# Tuning an antibody against a DUF1161 protein

The target is a DUF1161 domain-containing protein from Pseudomonadota, possibly one domain of the full protein.

Target sequence: MKKVLFAAGLMALAGSTFAAAKDCETLKSEIDAKIQAKGASSYTLEIVDKGSVTDRQVVGTCDGGTKEIVYQRN

The binder is an antibody Fv with a heavy chain (HC) and a light chain (LC).

Starting design: VH: EVQLVESGGGLVQPGGSLRLSCAASGFTNSNYEMHWVRQAPGKGLEWVASIDPLLGYTYYADSVKGRFTISADTSKNTAYLQMNSLRAEDTAVYYCARDDSPNLLLPDALAYWGQGTLVTVSS VL: DIQMTQSPSSLSASVGDRVTITCRASQSIYSYLAWYQQKPGKAPKLLIYSASSLQSGVPSRFSGSRSGTDFTLTISSLQPEDFATYYCQQGFGALLTFGQGTKVEIK

The target's site spans a helical stretch from Glu30 to Lys38, the loop residues Gly39 and Ala40, and strands carrying Gln57 to Gly60, Tyr71 and Arg73. Binder residues are marked HC or LC, and unmarked residues are the target's. Numbering is sequential along each chain, not by an antibody scheme.

All structures and outcomes here are computed rather than measured. Each trial modifies the baseline, the best design so far.

## Trial 1: HC L54W and HC D108K

Problem: HC Leu54 rests against Gln57 and Tyr71, and HC Asp108 forms salt bridges with Lys34 and Lys38. Do tryptophan and lysine in their places reduce predicted affinity?

Solution: Yes, they reduce it sharply. No reliable pose emerges. A positive charge facing two lysines is a plausible cause, though the bulky tryptophan may contribute.

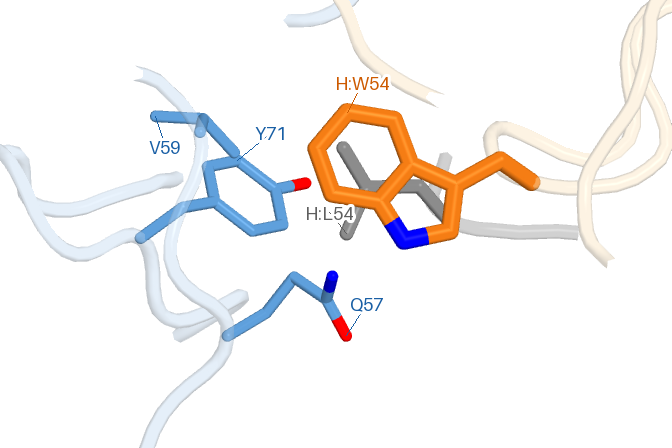
HC L54W near Gln57, Val59 and Tyr71, with the old side chain gray, the new one orange and target residues blue. Dashes in these pictures mark polar contacts in a single prediction; the text goes by what most predictions agree on, which may be fewer bonds.

## Trial 2: HC N103H and LC F92H

Problem: HC Asn103 touches Val58 and shares a backbone hydrogen bond with Gly60, while LC Phe92 covers Ala33, Lys34 and Ala37. Which way does predicted binding move with histidine at both positions?

Solution: Steeply downward, leaving the pose uncertain. Histidine may be too polar to replace phenylalanine against the helix, but either mutation could be responsible.

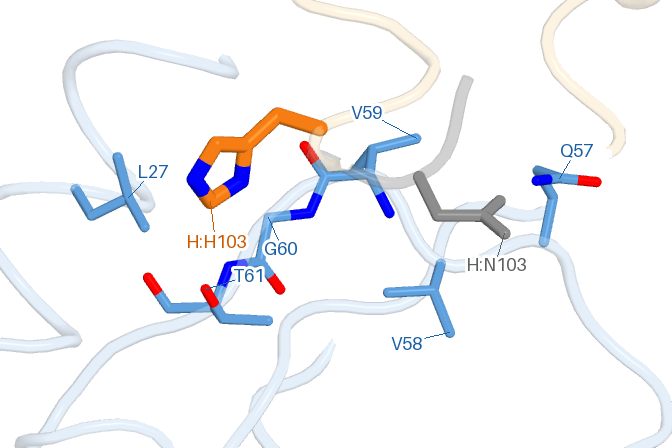
HC N103H, overlaid on the earlier pose, near Val58, Val59 and Gly60.

## Trial 3: HC D52E and HC Y59A

Problem: HC Asp52 forms a salt bridge with Lys38, while HC Tyr59 lies against that lysine and hydrogen-bonds to its backbone. Would you expect these mutations to destabilise the complex?

Solution: Yes, the modelled complex is destabilised. Neither new residue keeps a steady contact, the pose shifts, and HC Asn31 and HC Leu54 lose contacts with the strands. Weakening the hold on Lys38 probably unsettles the neighbouring interface.

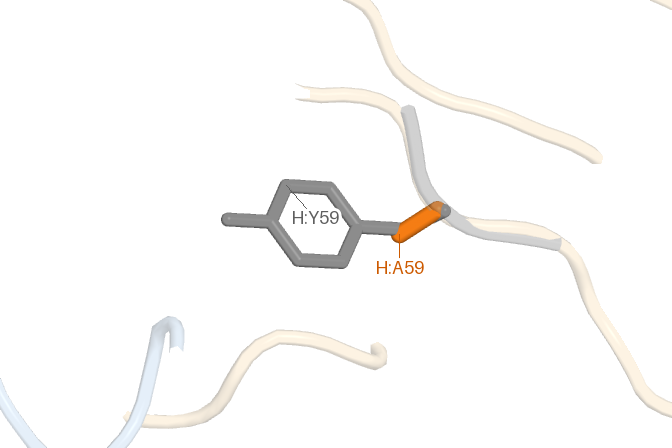
HC Y59A, with the old binder overlaid on the new pose and no target residue near enough to draw.

## Trial 4: HC N31E and HC Y57W

Problem: HC Asn31 hydrogen-bonds to Gln57. HC Tyr57 lies over Gly39 and Ala40 and hydrogen-bonds to the Gly39 backbone. Do these mutations reduce affinity?

Solution: Yes, predicted affinity decreases. HC Glu31 finds no lasting partner, HC Trp57 leans on Lys38 and Ala40, and LC Ala94 gains contact with Lys38. The new packing apparently cannot repay two lost hydrogen bonds.

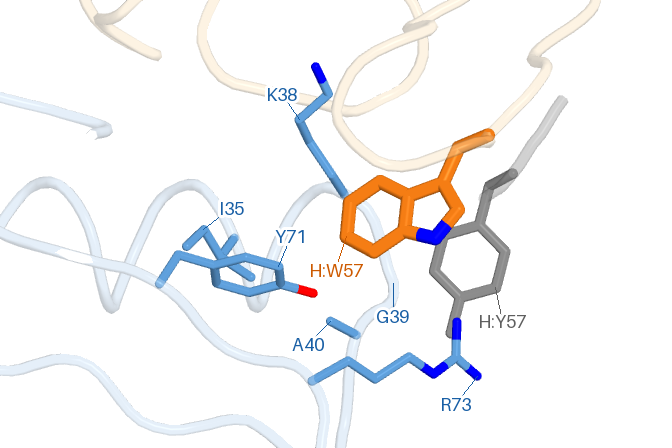
HC Y57W beside Lys38, Gly39 and Ala40.

## Trial 5: HC D52S and HC L105V

Problem: HC Asp52 pairs with the charge of Lys38, and HC Leu105 touches Leu27. Do two smaller side chains compromise binding relative to the baseline?

Solution: No, predicted binding improves, and both are carried forward. HC Ser52 has no steady contact, and HC Val105 only grazes Val59. The contacts do not explain the gain, but this salt bridge appears dispensable.

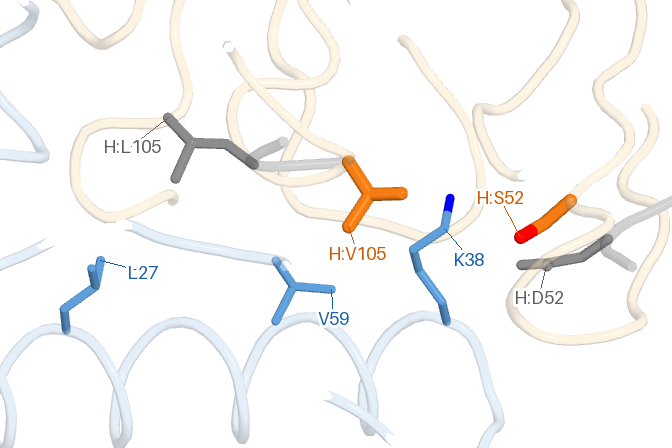
HC L105V and HC D52S with Leu27, Lys38 and Val59.

## Trial 6: HC Y57K and HC L104P

Problem: HC Tyr57 covers Gly39 and Ala40 and bonds to the Gly39 backbone, while HC Leu104 sits against Val59 and Gly60. Do lysine and proline reduce predicted affinity?

Solution: No, they raise it, and both join the baseline. HC Lys57 keeps the hydrogen bond, HC Pro104 makes no steady contact, and HC Leu106 stops packing against Lys34. The bond to Gly39 may matter more than the aromatic ring, and proline may stiffen CDR-H3, but their contributions cannot be separated.

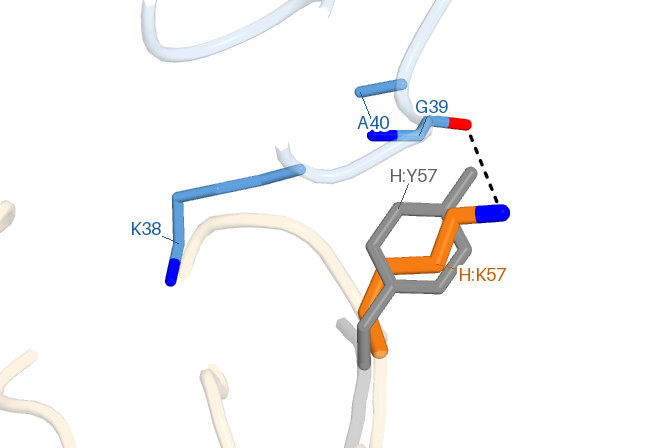
HC Y57K beside Lys38, Gly39 and Ala40.

## Trial 7: HC L55V

Problem: HC Leu55 nestles against Lys38 and Tyr71, and its backbone hydrogen-bonds to Arg73. Which way does predicted binding move with valine?

Solution: Downward. HC Val55 keeps the Lys38 and Arg73 contacts but trades Tyr71 for Ala40. Although two hydrogen bonds appear elsewhere, valine is probably too short to fill the space beside the target's aromatic ring.

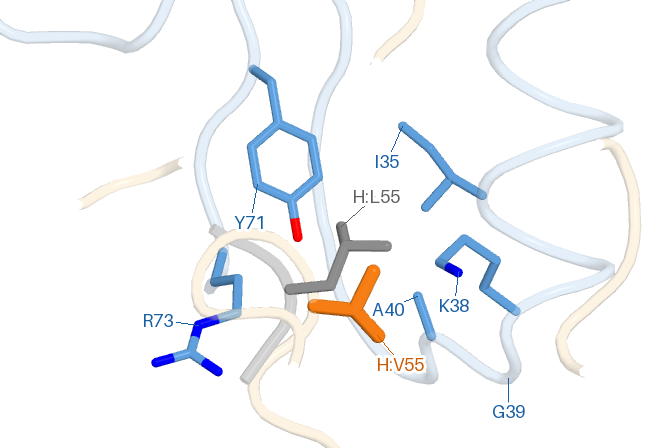
HC L55V among Lys38, Ala40, Tyr71 and Arg73.

## Trial 8: HC L106D

Problem: HC Leu106 lies against Ile35 and Val59, and its backbone hydrogen-bonds to Lys34. Would you expect aspartate to destabilise the complex?

Solution: Yes, the modelled complex is greatly destabilised. The pose shifts, and HC Asp106 scarcely reaches Lys34. Even with lysines nearby, a carboxylate is probably costly to bury against this nonpolar patch.

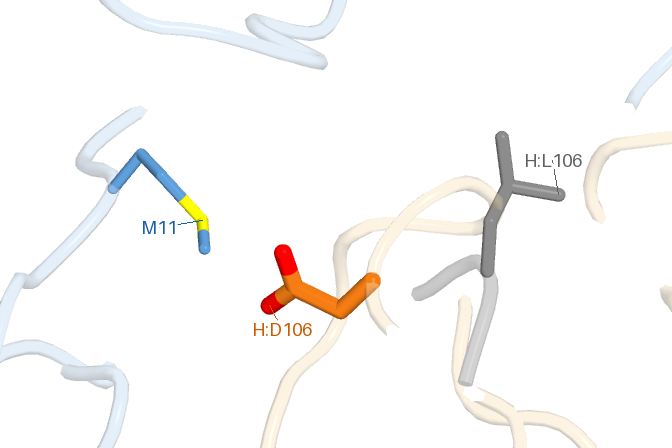
HC L106D near Met11, with the old binder overlaid on the new pose.

## Trial 9: HC P107L

Problem: HC Pro107 hydrogen-bonds to Lys34 through its backbone. Does leucine reduce affinity?

Solution: No, predicted affinity increases, and the mutation is kept. HC Leu107 only brushes Lys34, so direct contacts do not account for the gain. A freer backbone may let the loop settle better.

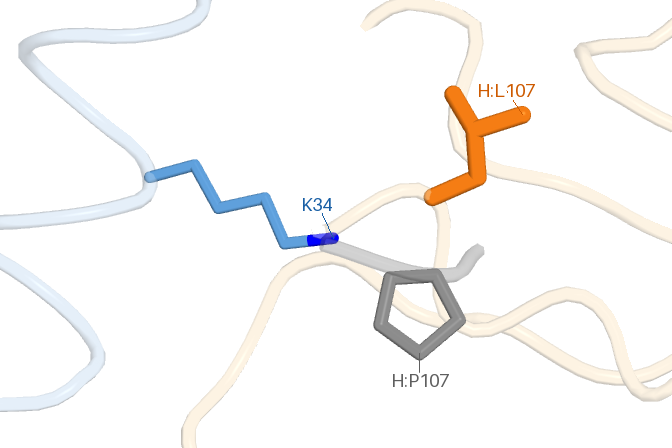
HC P107L beside Lys34.

## Trial 10: HC V105L and LC Y32F

Problem: HC Val105 now touches Gln57 and shares a backbone hydrogen bond with Val58, while LC Tyr32 rests on Lys34. Do these mutations compromise binding?

Solution: Yes, predicted binding suffers. HC Leu105 merely skims Val59, and HC Leu55 loses its bond to Arg73. LC Phe32 still meets Lys34 and adds Glu30, so the longer leucine is the likelier cause, though it is not tested alone.

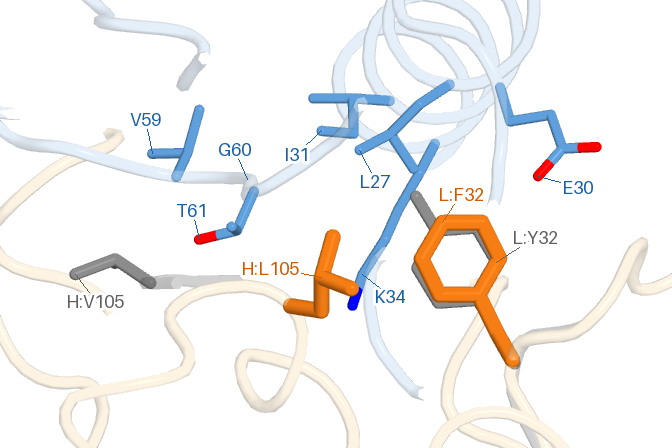
HC V105L and LC Y32F near Glu30, Lys34 and Val59, with the old binder overlaid on the new pose.

## Trial 11: LC F92D and LC G93I

Problem: LC Phe92 covers Ala33, Lys34 and Ala37, and LC Gly93 just reaches Lys38. Do aspartate and isoleucine reduce predicted affinity?

Solution: Yes, they reduce it greatly. LC Asp92 makes only a backbone hydrogen bond to Lys34, which LC Ile93 grazes. The pose shifts, and CDR-H3 loses strand contacts. As in trial 2, removing the phenyl ring from the helix may be costly, though isoleucine could also strain the loop.

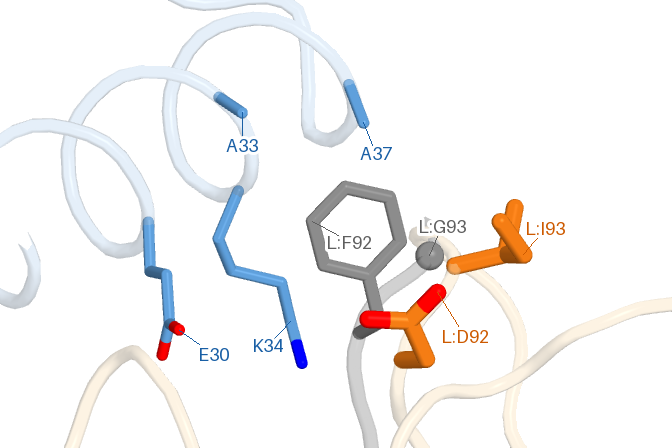
LC F92D and LC G93I with Glu30, Ala33, Lys34 and Ala37.

## Trial 12: HC L106H

Problem: HC Leu106 touches Ile35 and Val59 while its backbone bonds to Lys34. Which way does predicted binding move with histidine?

Solution: Downward. HC His106 keeps the backbone bond but loses both nonpolar contacts, and neighbouring contacts rearrange. Together with trial 8, this suggests that the position needs a hydrophobic side chain.

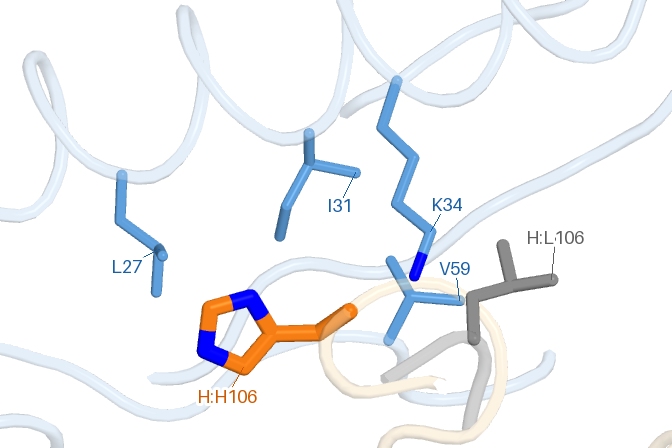
HC L106H near Ile31, Lys34 and Val59, with the old binder overlaid on the new pose.

## Trial 13: LC Y32L and LC F92P

Problem: LC Tyr32 and LC Phe92 both press on Lys34, and the latter also meets Ala33 and Ala37. Would you expect these mutations to destabilise the complex?

Solution: Yes, the predicted destabilisation is large. Both replacements make only glancing contact with the helix, the pose shifts, and CDR-H3 loses strand packing. The two rings probably supply a broad surface that leucine and proline cannot match.

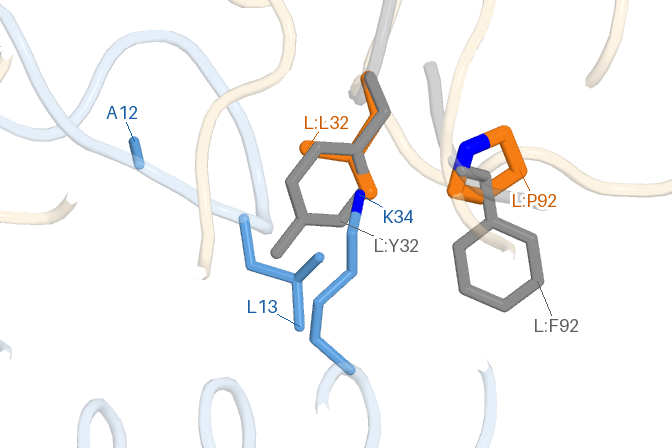
LC F92P and LC Y32L near Ala12, Leu13 and Lys34, with the old binder overlaid on the new pose.

## Trial 14: HC V105P and LC S50E

Problem: HC Val105 touches Gln57 and bonds backbone to backbone with Val58, while LC Ser50 has no steady target contact. Do proline and glutamate reduce affinity?

Solution: No, predicted affinity increases, and both enter the baseline. HC Pro105 keeps Gln57 but gives up the hydrogen bond, and LC Glu50 has no steady partner. HC Leu55 gains Ile35, while HC Pro104 loses Gly60. Proline may preshape the loop, or glutamate may attract the target's lysines from a distance.

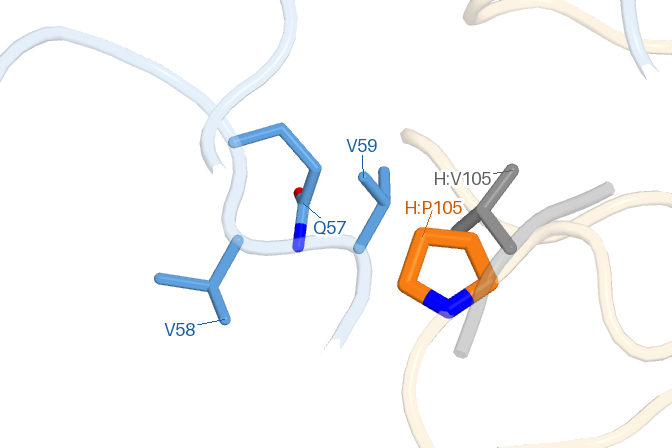
HC V105P beside Gln57, Val58 and Val59.

## Trial 15: HC L54F

Problem: HC Leu54 rests against Gln57 and Tyr71, and its backbone bonds to Arg73. Does phenylalanine compromise binding relative to the baseline?

Solution: Yes, it weakens predicted binding. HC Phe54 adds Val59 to its packing but loses the Arg73 bond. HC Leu55 also loses Ile35, and HC Leu107 loses a backbone bond to Lys34. The larger ring probably displaces its neighbours, which would also fit the tryptophan in trial 1.

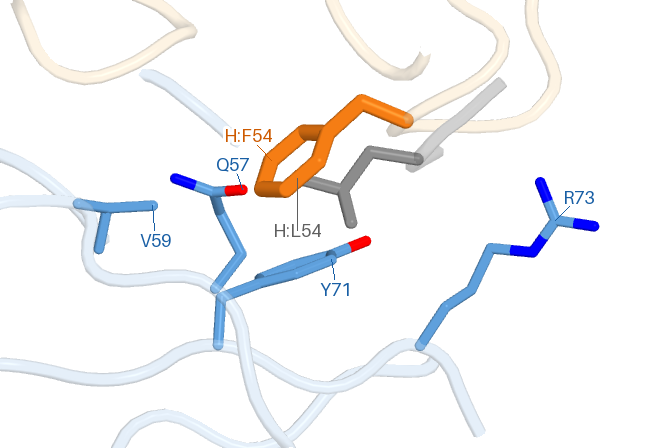
HC L54F among Gln57, Val59, Tyr71 and Arg73.

## Trial 16: HC D108Y and LC Y32S

Problem: HC Asp108 forms salt bridges with Lys34 and Lys38, and LC Tyr32 rests on Lys34. Do tyrosine and serine reduce predicted affinity?

Solution: No, they leave it about the same, and the baseline is unchanged. HC Tyr108 lies against Lys38, LC Ser32 hydrogen-bonds to Lys34, and the LC Gly91 backbone switches from Lys34 to Lys38. LC Glu50 now forms a salt bridge with Lys34, possibly standing in for the lost aspartate.

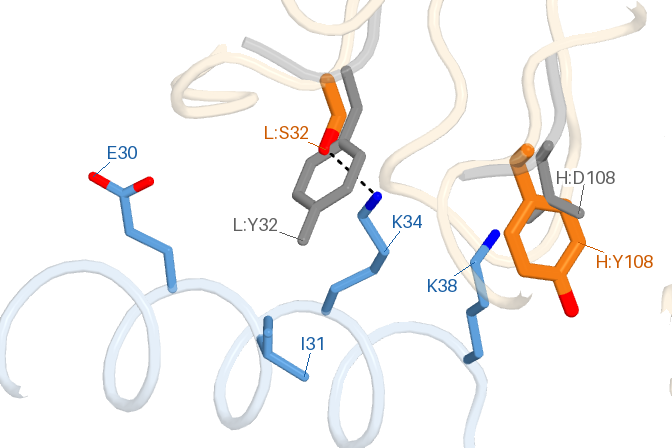
HC D108Y and LC Y32S with Glu30, Ile31, Lys34 and Lys38.

## The resulting design

The best design overall comes from trial 14. Relative to the start, it carries HC D52S, HC Y57K, HC L104P, HC L105P, HC P107L and LC S50E. Its predicted binding is far better, and its interface is modelled with confidence.

Final design: VH: EVQLVESGGGLVQPGGSLRLSCAASGFTNSNYEMHWVRQAPGKGLEWVASISPLLGKTYYADSVKGRFTISADTSKNTAYLQMNSLRAEDTAVYYCARDDSPNPPLLDALAYWGQGTLVTVSS VL: DIQMTQSPSSLSASVGDRVTITCRASQSIYSYLAWYQQKPGKAPKLLIYEASSLQSGVPSRFSGSRSGTDFTLTISSLQPEDFATYYCQQGFGALLTFGQGTKVEIK

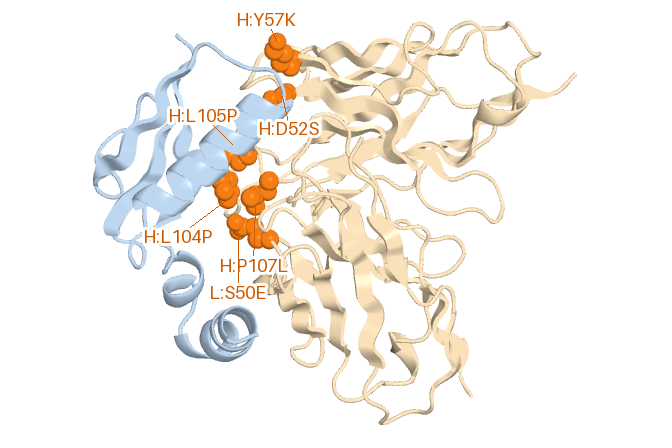
The whole final complex, with the target pale blue, the binder pale orange and side chains that differ from the start as orange spheres.

## What this target wants from a binder

The predictions favor a binder that surrounds Lys34 and Lys38 with negative charge, aromatic packing and backbone hydrogen bonds. HC Asp108 supplies the charge, though other contacts may compensate for it. HC Tyr59, LC Tyr32 and LC Phe92 supply the rings. Every trial replacing LC Phe92 fares far worse, although each includes a second mutation.

The clearest evidence, from single mutations, favors leucine at HC positions 54, 55 and 106, against the surface around Ile35, Val59 and Tyr71. Leucine also outperforms proline at HC position 107. Paired mutations more tentatively favor serine at HC position 52, a hydrogen-bond donor reaching Gly39 from HC position 57, and prolines at HC positions 104 and 105.

The predictions argue against aromatic bulk at HC position 54, a shorter side chain at HC position 55, polar residues at HC position 106 and, probably, positive charge at HC position 108.